The starting design is a 113-residue nanobody that sits against loops and neighbouring helices of a bacterial arsenate reductase, mainly through CDR2 and CDR3. All structures and binding outcomes here are computed, and none has been measured.

Target sequence: MVTVYEKRTCTTCRQLSALLAERGVDAERVEYHVEGLREDELRELLRKAGLRPSQALRMREDGAGELAAAGDEEAIVAAMVARPELLQRPIVVNGDRAVLARPVERVLEIL

Starting nanobody: QVQLQESGGGLVQPGGSLRLSCAASGTDFANFDLGWYRQAPGKERELVASIYHDGKTLYAESVEGRFTISRDNVKNTLYLQMNSLKPEDTAMYYCRDYNYDSWGQGTQVTVSS

Here is the predicted structure of the unmutated complex.
């Protein structure tokens, strides 16, 4: 069983759900934009995925460009905790491994 | 804002080669993950290859061994070298920036006798 950090209206998240269902993979789903993200949870997620905070920004969100340009990774962490929608999705966790599933096929690296 | 512009498509015979380019502007190119997709008439857009900020790559099974994705972080340009082209490679090819969810306009590749 994997854990999927997602937003249900996201097209990529729906494509990932279809792939996991086709492969018979059970998933616990976390709507992090509603439930929020603790800082320790976010740091662990990024560590498992091998991502710096700047590499995980959803650049379509208002303010993301300014955060990226400022070059302060700790400020990006604080911003994501305050506004979880700044975190790009879907992120899939399987034990000690995680990926940002863009494209969705990347999930196959950690199944 | 990210703008992506593909080039290098054209008409080529089976077994031939083409090199596609995607020029990117207005982005932190080296820090982001990128990919090539293609769409044949009447089909859904499908992944061809991805290249990540750490240099790792992912290829669709149908193109592995024939296509090579690469990037030039100085010129902010993504490349797709396509060798041993087959008629089934005929499609509109798009580059994509995964961080912005941005797509280029596409460049047509036609493989025909």
């Amino acid at each position: 069983m994997v854990t999927v950090y997602e937003k249900r209206t996201c097209t990529t998240c729906r494509q990932l759900s279809a792939l996991l269902a086709e492969r018979g993979v059970d998933a616990e789903r976390v709507e992090y934009h509603v439930e929020g993200l603790r800082e320790d949870e976010l740091r662990e997620l990024l560590r498992k995925a091998g991502l710096r905070p700047s590499q995980a920004l959803r650049m379509r969100e208002d303010g993301a460009g300014e955060l990226a340009a400022a070059g302060d990774e700790e400020a990006i962490v604080a911003a994501m905790v305050a506004r979880p929608e700044l975190l790009q999705r879907p992120i899939v966790v399987n034990g000690d491994r995680a990926v940002l599933a863009r494209p969705v096929e990347r999930v196959l690296e950690i199944l | 804002q990210v703008q992506l512009q593909e080039s290098g498509g054209g008409l080529v015979q089976p077994g031939g080669s083409l090199r596609l380019s995607c020029a990117a502007s207005g982005t932190d190119f080296a820090n982001f993950d990128l990919g090539w997709y293609r769409q044949a008439p009447g089909k859904e857009r499908e992944l061809v290859a991805s290249i990540y900020h750490d240099g790792k790559t992912l290829y669709a099974e149908s193109v592995e061994g024939r296509f090579t994705i690469s990037r030039d972080n100085v010129k902010n340009t993504l490349y797709l070298q396509m060798n041993s082209l087959k008629p089934e490679d005929t499609a509109m090819y798009y580059c994509r920036d995964y961080n912005y969810d941005s797509w280029g306009q596409g460049t047509q590749v036609t493989v025909s006798s």

Numbering runs sequentially along each chain, not by an antibody scheme. In the binder's CDR3, Tyr98 lies on target Arg102 and Pro103, Asn99 hydrogen-bonds to the target backbone, Tyr100 rests on target Met59, and Asp101 forms a salt bridge with target Arg102. In CDR2, Tyr52 meets target Pro103 and Arg106, His53 hydrogen-bonds to target Gln55, and Leu58 leans on target Glu105. CDR1 adds hydrogen bonds from Asn31 and a contact between Phe32 and target Met59. Each variant is built on and compared with the best design so far, called the template.

The first variant changes tyrosine 52 to methionine and tyrosine 98 to phenylalanine. Computed binding goes up. Met52 keeps target Arg106 but leaves Pro103, which binder Ser50 now touches. Phe98 stays on target Arg102 and Pro103, without the backbone hydrogen bond to Gln88. Binder Lys56 gains a salt bridge to target Glu109, while binder Asn31 lets go of target Ser54 and Gln55. The two effects cannot be separated here, and both mutations enter the template.

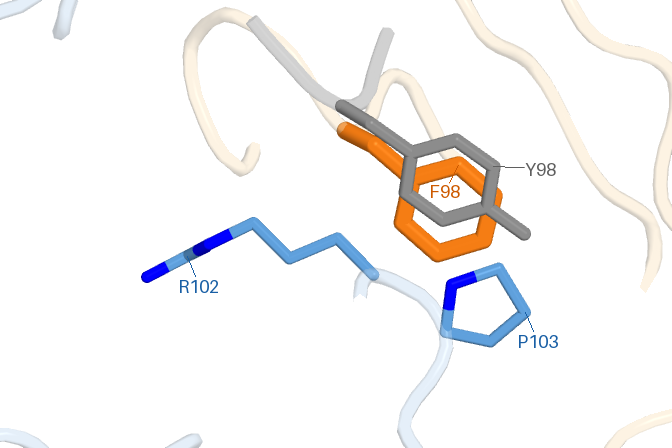
Tyrosine 98 to phenylalanine beside target Arg102 and Pro103, with the old side chain gray, the new one orange and target residues blue. In every panel, a dashed line is a polar contact in that particular model; a bond that most other predictions lack is treated as absent in the text.

Changing lysine 56 to arginine in CDR2 leaves predicted binding about the same. Either side chain pairs with target Glu109 while sitting near the positive charge of target Arg106, so the balance of attraction and repulsion probably changes little. The template keeps lysine.

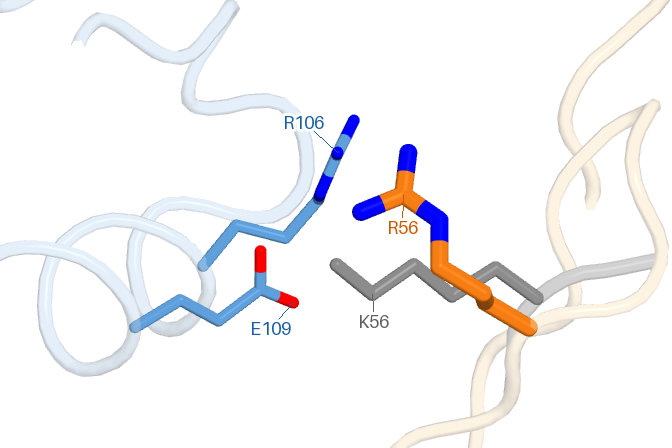
Lysine 56 to arginine, near target Arg106 and Glu109.

With phenylalanine 32 to leucine and aspartate 101 to glutamate, predicted binding is improved. Position 32 has no stable target contact in either template or variant. Asp101 has a salt bridge only to target Arg102, whereas Glu101, one methylene longer, also pairs with Arg58 and Arg60. Backbone hydrogen bonds from binder positions 100 and 101 to Arg60 are lost. Better reach into this arginine cluster plausibly explains the gain, though the pair does not isolate it. Both mutations are carried forward.

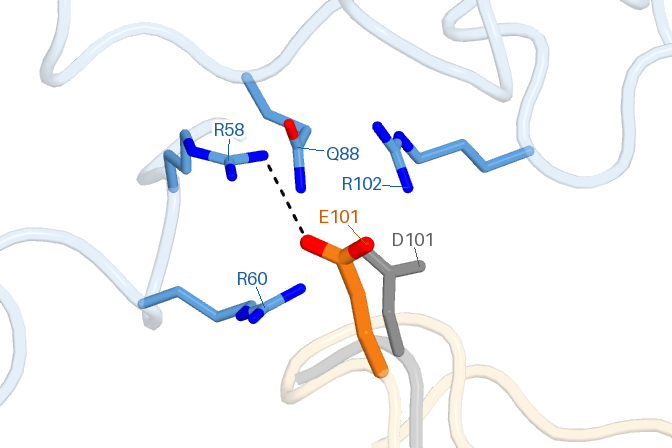
Aspartate 101 to glutamate, among target Arg58, Arg60, Gln88 and Arg102.

Lysine 56 to arginine together with glutamate 101 to aspartate brings computed binding down. Arg56 remains near target Arg106 and loses the lysine's contact with Glu109. Asp101 holds target Arg102 but no longer pairs with Arg58 or Arg60, which suggests that the right charge also needs enough reach. The template stands.

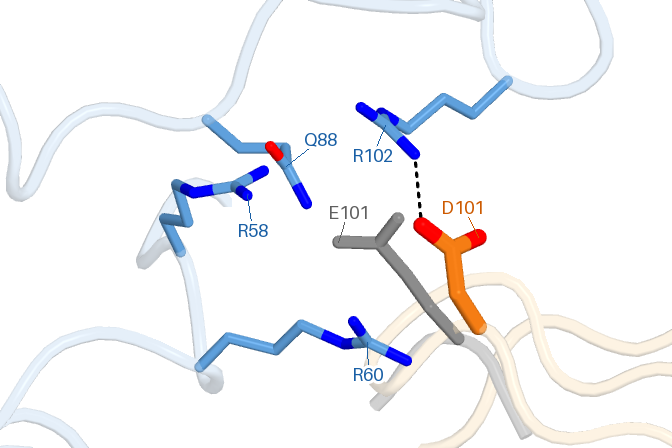
Glutamate 101 to aspartate, with target Arg58, Arg60, Gln88 and Arg102.

Returning methionine 52 to tyrosine reduces predicted binding sharply. Both residues lie against target Arg106, so the contacts do not explain the drop. A flexible thioether chain may fit beside the arginine more easily than a rigid ring. This single mutation shows that Met52 matters in the current template, and it stays.

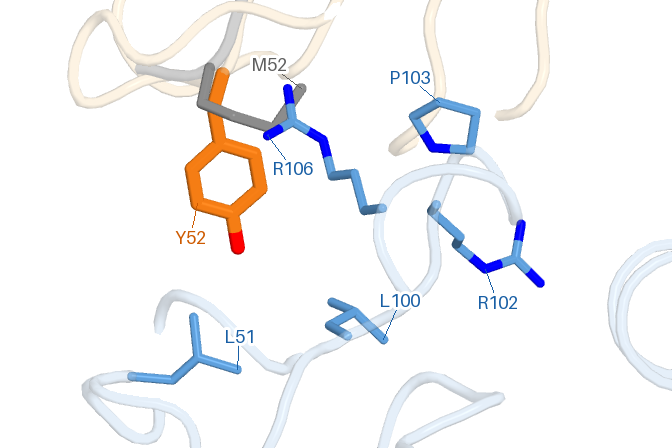
Methionine 52 to tyrosine, near target Arg102, Pro103 and Arg106.

The next variant takes phenylalanine 98 to leucine and tyrosine 100 to phenylalanine, and computed binding falls a long way. Leu98 only grazes target Arg102 and Pro103, where the ring sits closely, while Phe100 preserves the contact with target Met59. Binder Arg96 is no longer near the like charge of target Arg102, but any relief is evidently too small. Lost packing at 98 is the likelier cause, and neither mutation is kept.

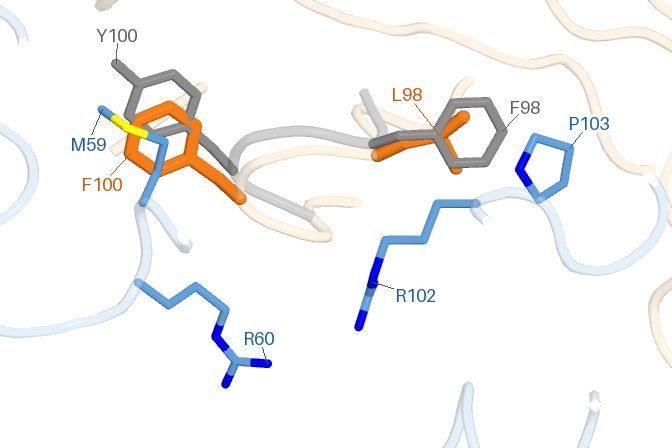
Phenylalanine 98 to leucine and tyrosine 100 to phenylalanine, with target Met59, Arg60, Arg102 and Pro103.

For leucine 58 to methionine with asparagine 99 to serine, predicted binding is greatly reduced. Met58 retains the leucine's contacts with target Glu105 and Arg106 and adds Glu109. Ser99, like the asparagine, only brushes the target around Met59 and Gln88. Nothing in these contacts accounts for the loss, and the variant is set aside.

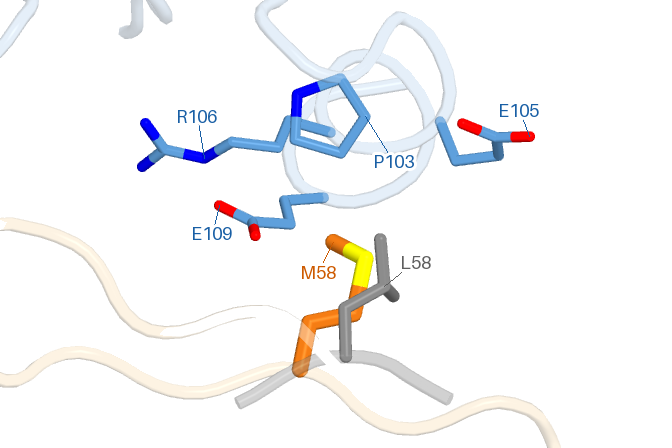
Leucine 58 to methionine, beside target Pro103, Glu105, Arg106 and Glu109.

Combining lysine 56 to arginine with phenylalanine 98 to tyrosine lowers computed binding. Arg56 forms a salt bridge to target Glu109, Tyr98 covers target Arg102 and Pro103 as phenylalanine does, and binder Leu58 loses touch with target Arg106. Since Arg56 alone is neutral on an earlier template, the added hydroxyl is the tentative suspect. The template is unchanged.

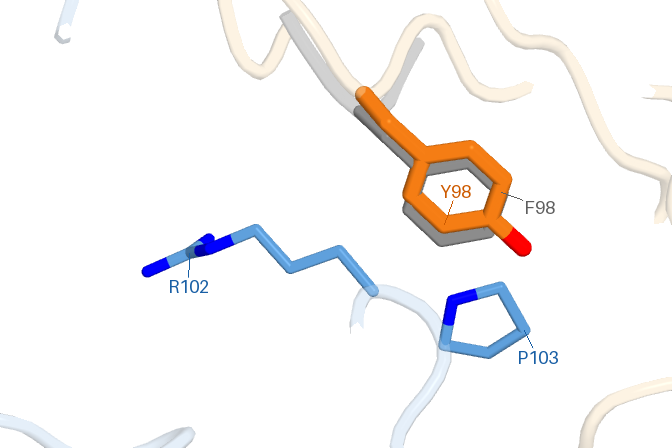
Phenylalanine 98 to tyrosine, against target Arg102 and Pro103.

Mutating phenylalanine 98 to isoleucine sends computed binding far down. The variant cannot be placed reliably on the target, so there are no new contacts to read. A branched aliphatic side chain probably cannot replace the flat ring lying on target Arg102 and Pro103. Phe98 is retained.

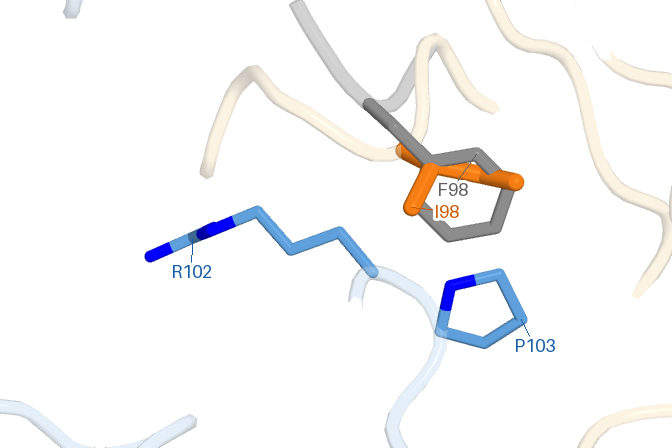
Phenylalanine 98 to isoleucine, laid onto the template's pose beside target Arg102 and Pro103.

Asparagine 99 to phenylalanine plus glutamate 101 to tyrosine gives a large reduction in predicted binding. No dependable binding mode emerges. Tyrosine removes the charge that pairs with target Arg58, Arg60 and Arg102, and phenylalanine adds bulk where Asn99 makes only slight contact. Either could be responsible, and both are dropped.

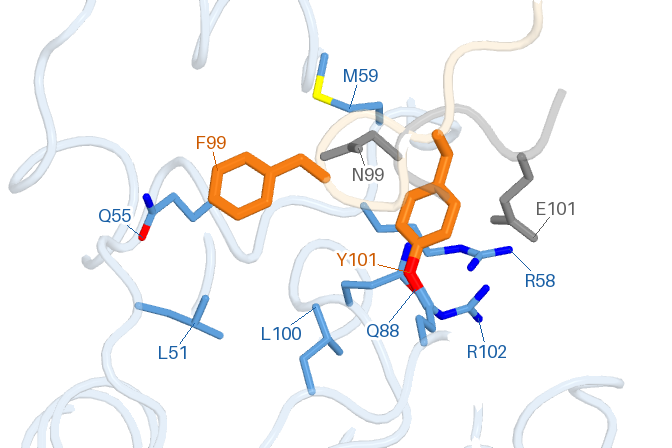
Glutamate 101 to tyrosine and asparagine 99 to phenylalanine, with target residues including Arg58, Met59, Gln88 and Arg102.

When lysine 56 to arginine is paired with leucine 58 to valine, computed binding drops steeply. Arg56 again bridges to target Glu109. Valine is a carbon shorter than leucine and scarcely reaches target Glu105 and Arg106, so lost packing on this helix is the probable cost. The template keeps Lys56 and Leu58.

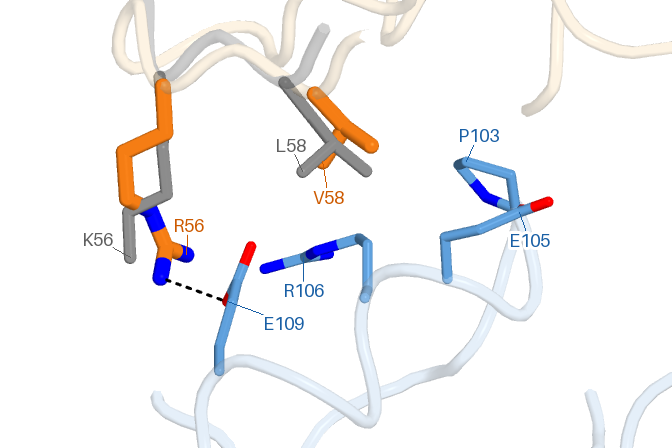
Leucine 58 to valine and lysine 56 to arginine, near target Pro103, Glu105, Arg106 and Glu109.

Mutating asparagine 99 to valine raises computed binding. In the template, Asn99 only skims target Met59 and Gln88, whereas Val99 settles against Met59. A compact nonpolar group probably suits the methionine better than an amide with no steady hydrogen-bond partner. Val99 joins the template.

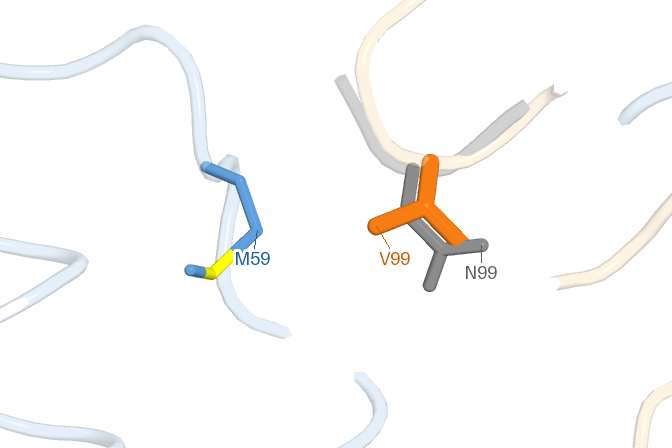
Asparagine 99 to valine, next to target Met59.

With phenylalanine 98 to isoleucine and glutamate 101 to tyrosine, predicted binding is much reduced. The nanobody's placement becomes uncertain, as in the earlier variants carrying either mutation. The pair removes both the ring on target Arg102 and Pro103 and the carboxylate facing the arginine cluster, presumably leaving CDR3 poorly anchored. Neither is adopted.

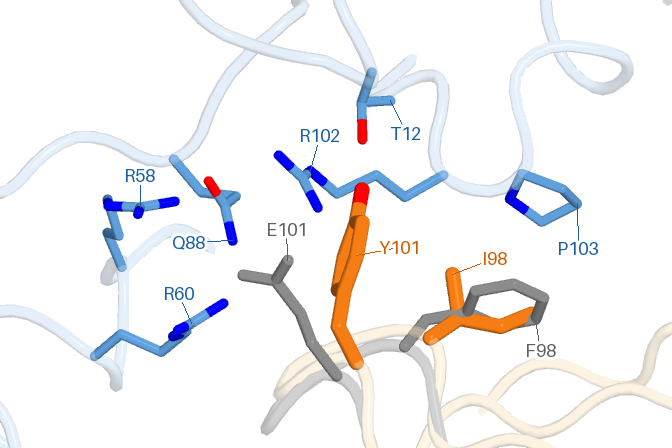
Glutamate 101 to tyrosine and phenylalanine 98 to isoleucine, laid onto the template's pose near target Arg58, Arg60, Arg102 and Pro103.

Glutamate 101 to aspartate, now on its own, reduces predicted binding. Asp101 still touches target Arg60 and pairs with Arg102, but the salt bridges to Arg58 and Arg60 are gone. Because the charge is the same, the comparison points to side-chain length. Glu101 stays.

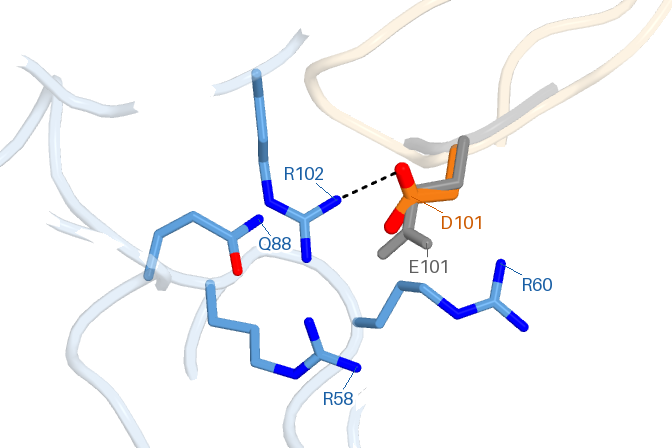
Glutamate 101 to aspartate, facing target Arg58, Arg60, Gln88 and Arg102.

A variant with valine 99 to isoleucine and tyrosine 100 to leucine shows a large fall in computed binding. Ile99, although bigger than valine, makes only glancing contact with target Met59, while Leu100 rests on it as the tyrosine does. Shape may matter here as well as hydrophobicity, but the loss cannot be assigned to either position. The template stands.

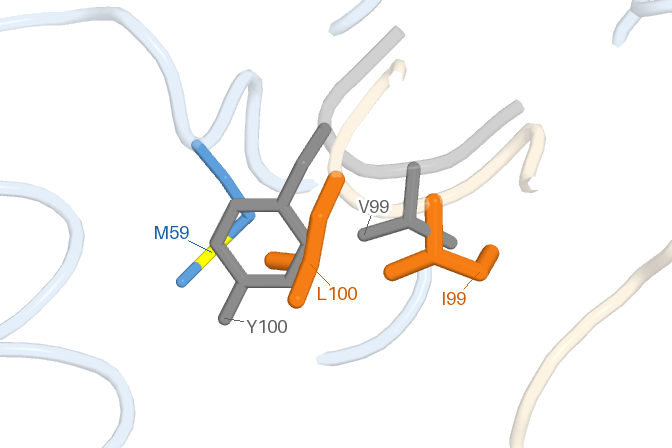
Tyrosine 100 to leucine and valine 99 to isoleucine, around target Met59.

Changing histidine 53 to serine and glutamate 101 to aspartate takes computed binding down. The short serine loses the histidine's hydrogen bond to target Gln55 and finds no lasting replacement. Asp101 keeps only its salt bridge to target Arg102. The aspartate lowers predicted binding by itself, so the value of His53 remains unclear. Neither mutation is kept.

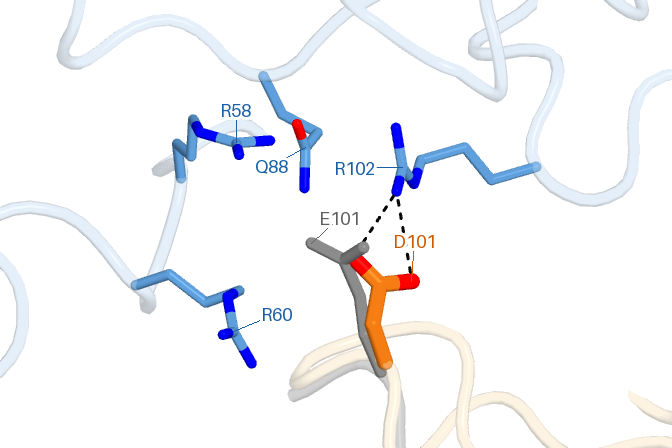
Glutamate 101 to aspartate, shown with target Arg58, Arg60, Gln88 and Arg102.

Leucine 58 to aspartate strongly reduces predicted binding. Leucine lies against target Glu105 and Arg106, whereas Asp58 makes no persistent contact. The mutation removes nonpolar surface and may also bring a negative charge too close to target Glu105. Leu58 is retained.

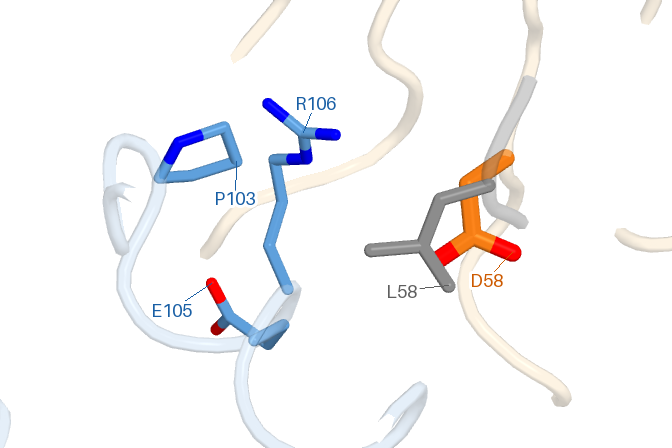
Leucine 58 to aspartate, beside target Pro103, Glu105 and Arg106.

When leucine 58 to aspartate comes with tyrosine 100 to aspartate, computed binding goes far down. The complex has no trustworthy arrangement from which to read contacts. Small charged groups replace the side chains resting on target Glu105, Arg106 and Met59, probably undermining the packing of both CDR2 and CDR3. The variant is discarded.

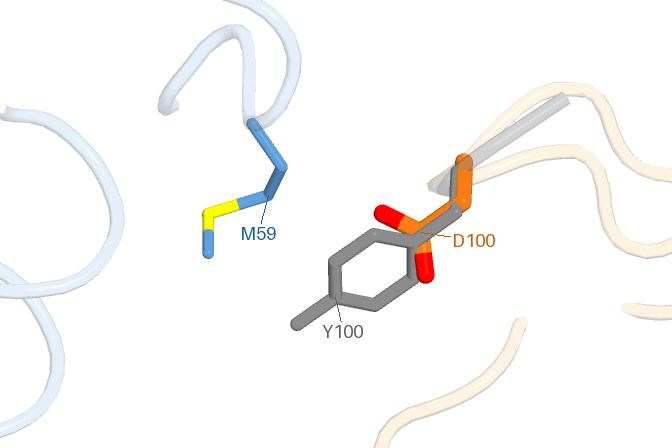
Tyrosine 100 to aspartate, laid onto the template's pose next to target Met59.

Phenylalanine 98 to leucine, tried alone, cuts predicted binding heavily. Leu98 hardly meets target Arg102 and Pro103, which the ring covers. Together with the isoleucine result, this suggests that the site needs a broad aromatic face and that hydrophobicity alone is insufficient. The template keeps Phe98.

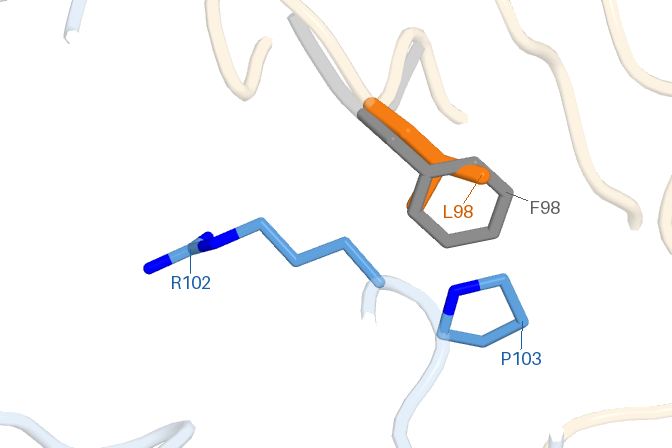
Phenylalanine 98 to leucine, against target Arg102 and Pro103.

The best design overall carries phenylalanine 32 to leucine, tyrosine 52 to methionine, tyrosine 98 to phenylalanine, asparagine 99 to valine and aspartate 101 to glutamate. Its predicted binding is greatly improved over the start, and its interface is modelled with confidence.

Final nanobody: QVQLQESGGGLVQPGGSLRLSCAASGTDFANLDLGWYRQAPGKERELVASIMHDGKTLYAESVEGRFTISRDNVKNTLYLQMNSLKPEDTAMYYCRDFVYESWGQGTQVTVSS

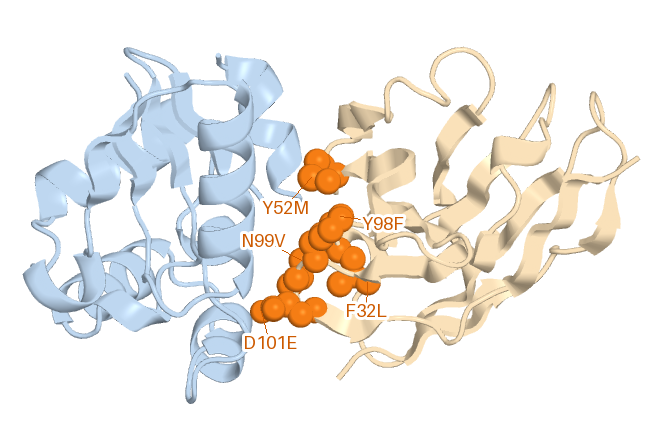
The whole final complex, with the target pale blue, the binder pale orange and the side chains that differ from the start as orange spheres.

Against this target, the predictions favor a CDR3 that combines an aromatic ring with a far-reaching negative charge. Phenylalanine at binder position 98 covers target Arg102 and Pro103, and glutamate at 101 reaches target Arg58, Arg60 and Arg102. Target Met59 is best served by a compact valine at 99, alongside Tyr100, whose own contribution is not isolated. In CDR2, the predictions favor methionine at 52 against target Arg106 and leucine at 58 against target Glu105 and Arg106, probably because these charged residues also offer nonpolar stems to pack against. Binder position 56 appears to accept lysine or arginine, and the separate worth of Leu32 and His53 is unresolved.

The changes to avoid, by the same predictions, are leucine or isoleucine at 98, the shorter aspartate at 101, tyrosine at 52 and aspartate at 58. Tyrosine at 101, valine or methionine at 58, serine, isoleucine or phenylalanine at 99, and replacements for Tyr100 also warrant caution, although they appear only in paired mutations.